Student: The target is a DUF4160 domain-containing protein from Caulobacteraceae: MNVHQPRPDTPLEEEDFFDMANLRPKSTGLPMTVWVSHRGRARHDARVKVCRTPGDRMDVDDLAVVGIRPTATLIDGPLDPASLKLIQRWIALNESVLIGYWNGDLDTAEMIQGLEPL

The starting minibinder is: QRRRRRREEGMSPAERAVLREYRRLVRELRRLKAQPNKSAAIEQRIDELQNVITQLLDILQVFKIEREQ

Predicted structure:
Amino acid sequence: MNVHQPRPDTPLEEEDFFDMANLRPKSTGLPMTVWVSHRGRARHDARVKVCRTPGDRMDVDDLAVVGIRPTATLIDGPLDPASLKLIQRWIALNESVLIGYWNGDLDTAEMIQGLEPL
Amino acid sequence: QRRRRRREEGMSPAERAVLREYRRLVRELRRLKAQPNKSAAIEQRIDELQNVITQLLDILQVFKIEREQ
Repeated sequence: MNVHQPRPDTPLEEEDFFDMANLRPKSTGLPMTVWVSHRGRARHDARVKVCRTPGDRMDVDDLAVVGIRPTATLIDGPLDPASLKLIQRWIALNESVLIGYWNGDLDTAEMIQGLEPL
Repeated sequence: QRRRRRREEGMSPAERAVLREYRRLVRELRRLKAQPNKSAAIEQRIDELQNVITQLLDILQVFKIEREQ
């Protein structure tokens, strides 16, 4: 049943979700895992994918999407307001590193080392 | 397909095997999630798959970092 249904706005498996960097609560200070990527072939600006399940579980099908710039804004949800506020603070703290990774100026290890936890 | 192969050309056989298993498990997870009246056994299997998928994504990240070195 889980065939590739038409989902032009959220084809994470088509964008090789495995090729995104996962950022775990222990390293970010956030209550859930988030993912970031290089731009690659994307036609949108940099985003953070947010696992809506709290903790260390990475549920690739239960995500919210938050933009990075010009301000951190919920693009696709829902996401509870408390979690969104934490995500917005974390993005603002780390914007230059996250954009550097998106642009390909940093590799994954450099990005992780440059991030500041909440 | 050809772009997908290019991204994978830098991968070791071990990384490709982990990626293949990850993709297989995600397909199975989605198949189970799509069932309309899930039994307790199906819900338990979904939970187990999500835990294994999480582990595989962690492993893939280690490989990704190593490739970038």

Where do they meet?

Tutor: The binder's second and third helices cover target Phe18 and Met58, hydrophobic residues surrounded by charged ones, while its first helix reaches target Asp16. All structures and changes in binding here are computed, not measured.

Student: What does R30Q do to the interaction?

Tutor: Nothing notable is predicted. In helix 2, binder Arg30 pairs with target Asp61, whereas glutamine rests against target Leu12. A new salt bridge from binder Arg27 to target Glu14 may compensate. The starting sequence remains the working design.

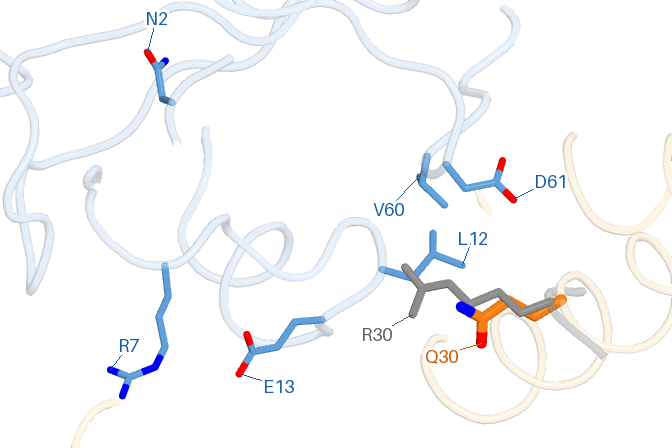
R30Q is shown near target Leu12 and Asp61, with the old side chain gray, the new one orange and target residues blue. In every panel, a dashed line is a polar contact in that particular model; some don't hold up in repeat predictions, and the text doesn't count them.

Student: Does R30Q+E68D make it a weaker binder?

Tutor: Yes, it is predicted to be weaker. Binder Gln30 only grazes target Asp61, and the shorter Asp68, in helix 3, loses glutamate's hydrogen bonds to target Thr108. Since R30Q alone is tolerated, E68D is the likelier cause.

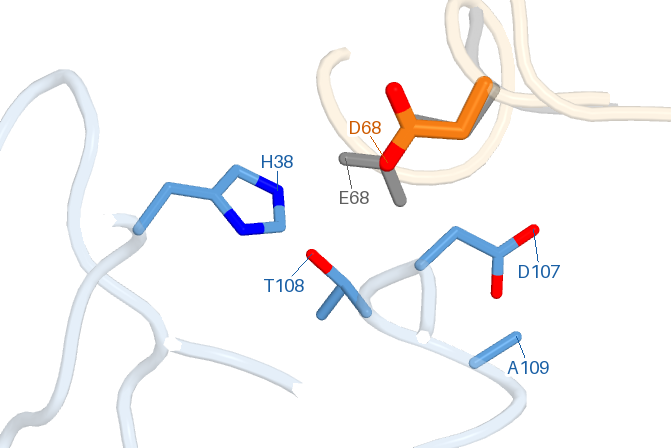
E68D is shown beside target Asp107 and Thr108.

Student: Does K64H damage the interface?

Tutor: Yes, predicted binding suffers. Binder Lys64, in helix 3, makes a salt bridge and a hydrogen bond with target Asp19. Histidine, shorter and mostly uncharged, trades them for a hydrogen bond to target Thr108, and may suit this acidic neighborhood less well.

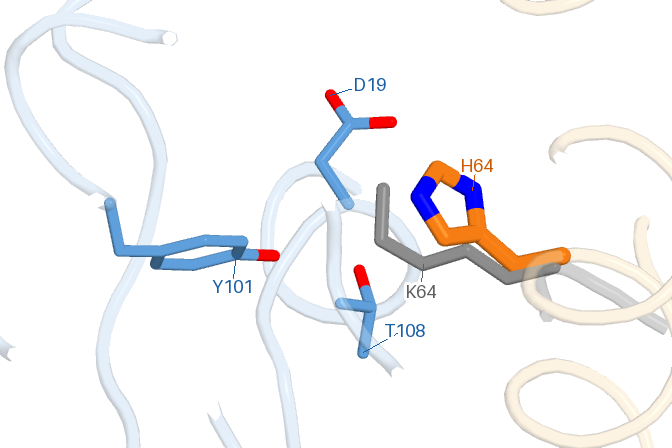
K64H is shown with target Asp19 and Thr108.

Student: Suppose R23N+T54W is introduced. What happens?

Tutor: Binding is expected to weaken. Binder position 23, in helix 2, loses its salt bridge to target Asp16. In helix 3, Trp54 spreads across target Arg24, Thr33, Trp35 and Met58 but lacks threonine's hydrogen bond to the Met58 backbone. The binder shifts, perhaps to accommodate the bulk, though either edit could be responsible.

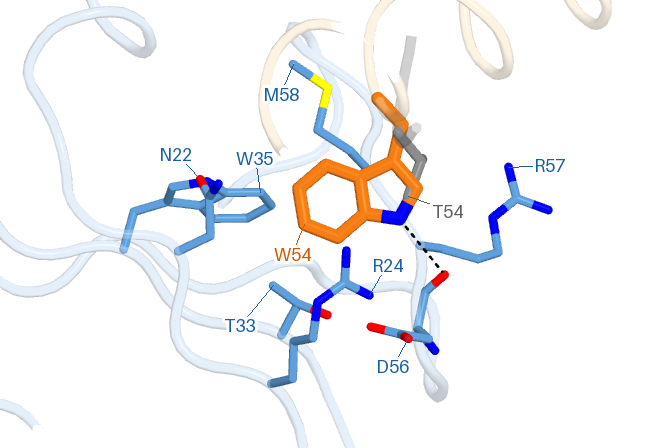
T54W is shown with target Arg24, Thr33, Trp35 and Met58.

Student: With Y22F, does the binder hold on more firmly?

Tutor: No, about as firmly in the prediction. Without its hydroxyl, this helix 2 ring moves from target Phe18 to Glu14 and Phe17. Elsewhere, binder Lys64 lets go of target Asp19, so that pairing seems dispensable here.

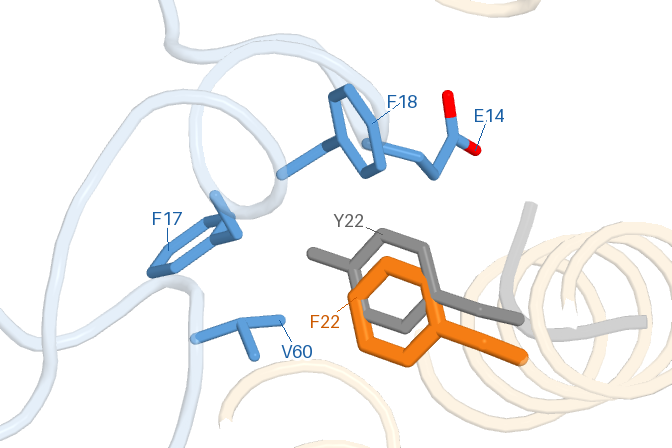
Y22F is shown among target Glu14, Phe17 and Phe18.

Student: What does K64R+E68Q do to the interaction?

Tutor: It loosens the modelled interaction. Binder Arg64 hydrogen-bonds to the backbone of target Met20 but makes no salt bridge with Asp19. Binder Gln68 keeps the hydrogen bonds to target Thr108 and removes a negative charge beside Asp107. That sounds helpful, but this candidate cannot separate the two edits.

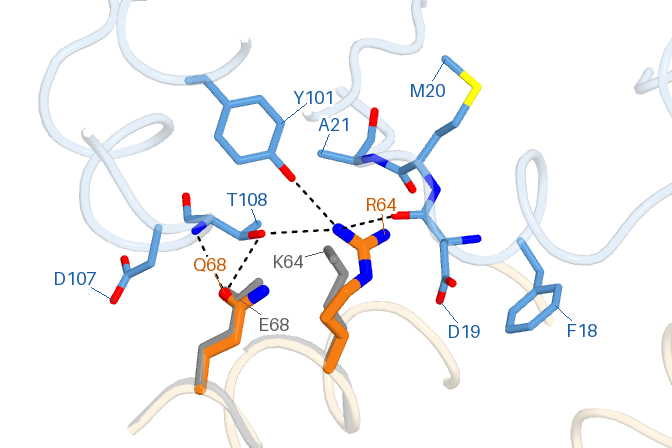
K64R+E68Q is shown with target Asp19, Met20, Asp107 and Thr108.

Student: Is the binder weaker with L57E+D58L?

Tutor: Not weaker, just equivalent by prediction. In helix 3, Glu57 gives up leucine's contact with target Phe18 and hydrogen-bonds to target Asn22 and Trp35. Binder Leu58 replaces a salt bridge to target Arg24 with packing against Arg24 and Met58. A gain and a loss may be cancelling.

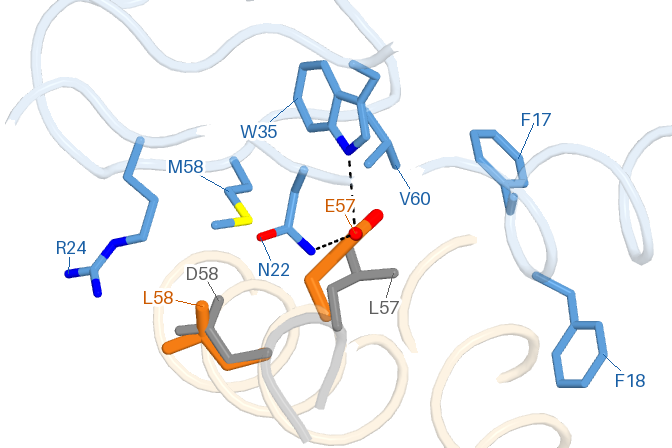
L57E+D58L is shown with target Phe18, Asn22, Arg24, Trp35 and Met58.

Student: Does Q61W harm the interface?

Tutor: Yes, predicted binding suffers badly. Binder Gln61, in helix 3, fits against target Ala21 and Asn22 and hydrogen-bonds to the latter's backbone. Tryptophan loses that bond and reaches target Thr108 and Ile112, while binder Ile65 and Glu68 lose contacts. The large ring plausibly crowds its neighbors away.

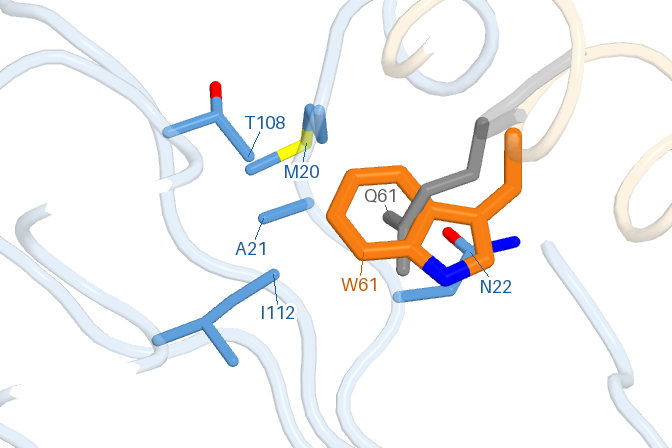
Q61W is shown with target Ala21, Asn22, Thr108 and Ile112.

Student: Suppose the edit is R30K. What happens to binding?

Tutor: Little change is expected. Lysine still touches target Asp61, though without arginine's salt bridge. As with glutamine, losing that bridge appears to cost little.

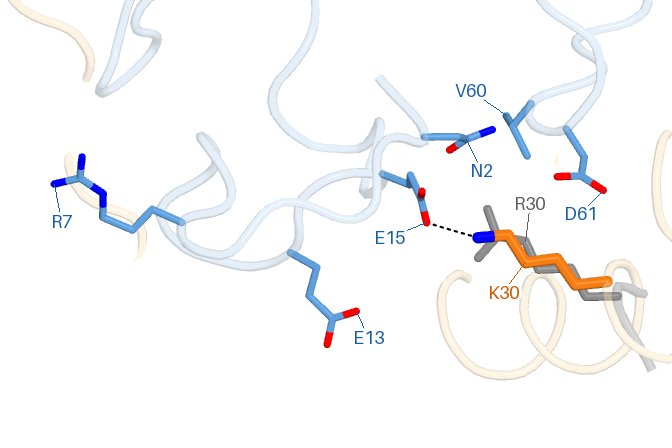
R30K is shown near target Val60 and Asp61.

Student: Does T54N give a firmer hold?

Tutor: No, the computed hold is similar. Asparagine preserves the hydrogen bond to the backbone of target Met58 and adds one to that of Asp56, with no evident benefit.

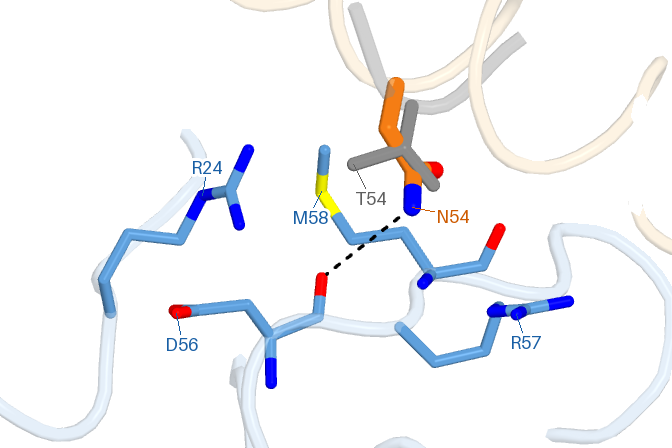
T54N is shown beside target Asp56 and Met58.

Student: How does R3D+R31D affect the interaction?

Tutor: It is predicted to hold. In helix 1, binder Arg3 sits against the similarly charged target Arg41, while aspartate makes no lasting contact. Binder position 31, in helix 2, has no regular partner either way. The working design is still the starting sequence.

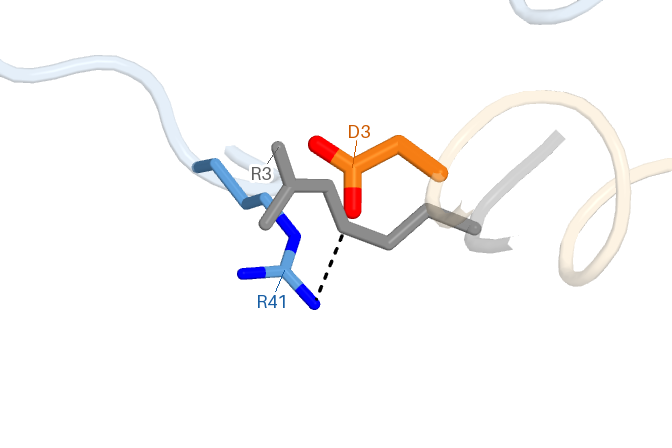
R3D is shown with target Arg41.

Student: Does D58I make it a weaker binder?

Tutor: It is predicted to be stronger, in fact. Binder Asp58 forms a salt bridge with target Arg24, whereas isoleucine lies against both Arg24 and Met58. Methionine and the carbon stem of arginine offer a nonpolar surface, which probably suits isoleucine better than a charge that must shed water. This candidate becomes the working design.

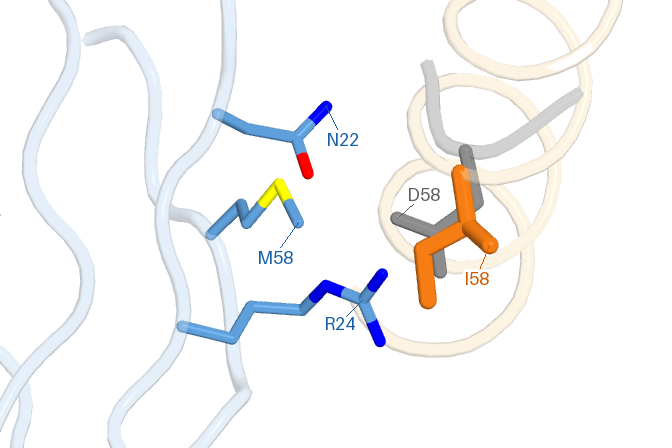
D58I is shown beside target Arg24 and Met58.

Student: Does adding Y22F to that design damage the interface?

Tutor: No, modelled binding holds. The ring again leaves target Phe18 for Glu14 and Phe17, apparently an even exchange. The working design keeps tyrosine.

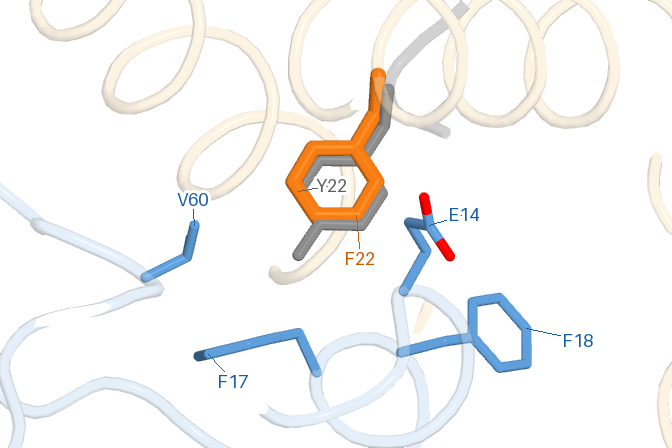
Y22F is shown with target Glu14, Phe17, Phe18 and Val60.

Student: Suppose R7N+T54S goes in. What follows?

Tutor: Little change is predicted. Binder position 7, in helix 1, loses its salt bridge to target Asp16 but still touches Phe18. Binder Ser54 retains threonine's hydrogen bond to the target Met58 backbone, suggesting that a small polar residue suffices. Neither edit is kept.

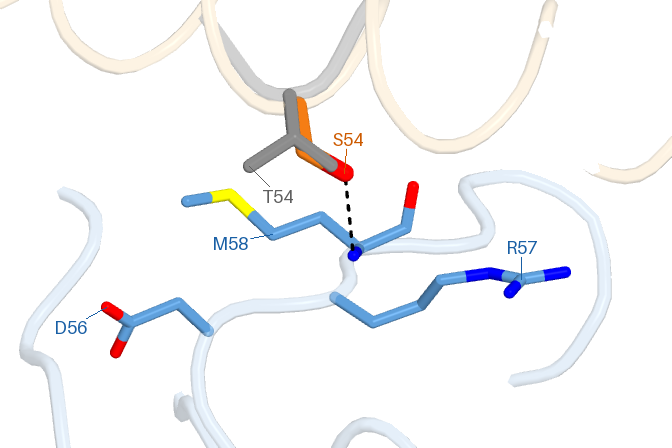
T54S is shown with target Asp56, Arg57 and Met58.

Student: Is binding weaker with R2E+L57E?

Tutor: Yes, it is computed to be weaker. Binder position 2, in helix 1, has no stable target contact before or after. Binder Glu57 gains a hydrogen bond to target Trp35 but loses leucine's contact with Phe18. Placing a charge among hydrophobic residues is the likelier problem, although it is not isolated.

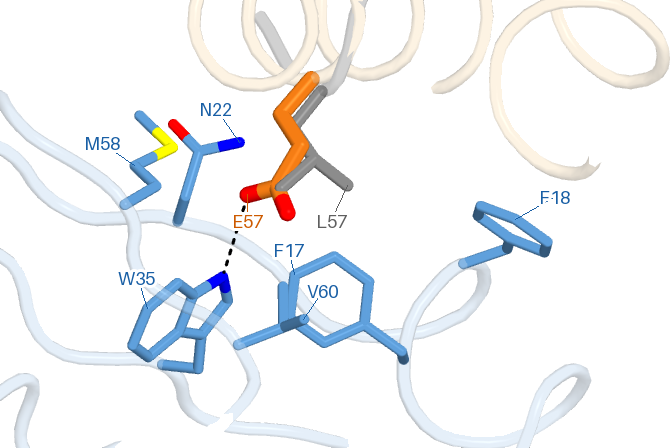
L57E is shown among target Phe18, Trp35 and Met58.

Student: With L19A+Y22F, does the binder hold on more firmly?

Tutor: Yes, more firmly in the prediction. In helix 2, Ala19 touches target Phe18 as leucine does, and binder Phe22 now reaches target Glu14, Phe17 and Val60 without leaving Phe18. Y22F alone is neutral, so the smaller neighbor may give the ring room to settle, though L19A alone is untested. Both edits join the working design.

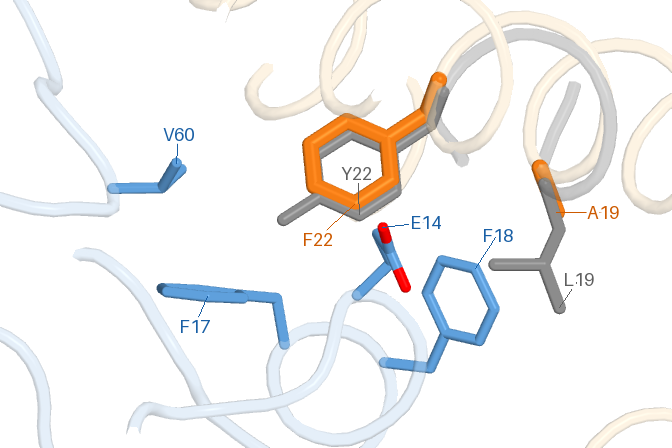
L19A+Y22F is shown with target Glu14, Phe17, Phe18 and Val60.

Student: What does D47E do to the interaction?

Tutor: Nothing notable is expected. Either acid at this helix 3 position forms a salt bridge with target Arg57, so the extra length seems immaterial. Aspartate stays.

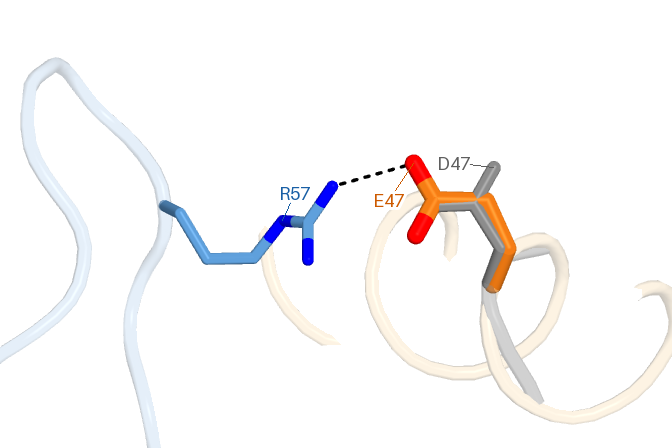
D47E is shown beside target Arg57.

Student: Which design is best overall?

Tutor: The one carrying L19A+Y22F+D58I. It is predicted to bind far better than the start, with a confidently modelled interface.

Its sequence is: QRRRRRREEGMSPAERAVAREFRRLVRELRRLKAQPNKSAAIEQRIDELQNVITQLLIILQVFKIEREQ

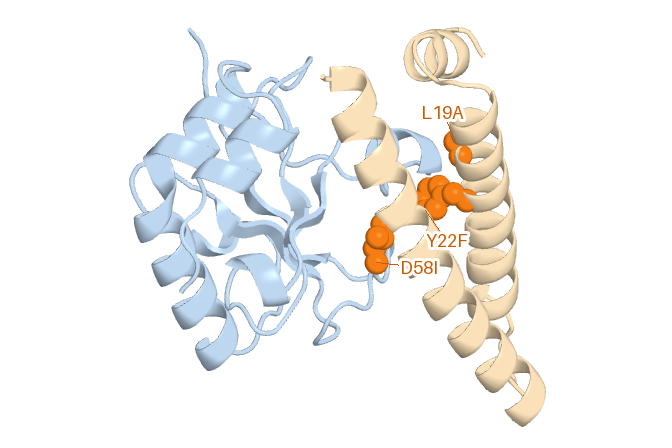
The final complex is shown with the target pale blue, the binder pale orange and the side chains of L19A+Y22F+D58I as orange spheres.

Student: What does this target want from a binder?

Tutor: The predictions favor nonpolar cover for two patches. Binder Phe22, with a small Ala19 nearby, covers the region around target Phe17, Phe18 and Val60. Binder Leu57 and Ile58 cover target Trp35, Met58 and Arg24.

They also favor well-fitted polar side chains: glutamine at binder position 61 for the target Asn22 backbone, threonine, serine or asparagine at 54 for the target Met58 backbone, and glutamate at 68 to reach target Thr108. Binder Lys64 is best retained, although its salt bridge disappears even in an improved candidate, so the contacts do not fully explain why. The salt bridges from binder positions 7 and 30 look more negotiable.

Above all, the predictions argue against tryptophan at binder position 61. With less certainty, because the edits come in pairs, they discourage bulk at 54, an acid at 57 and a shorter side chain at 68.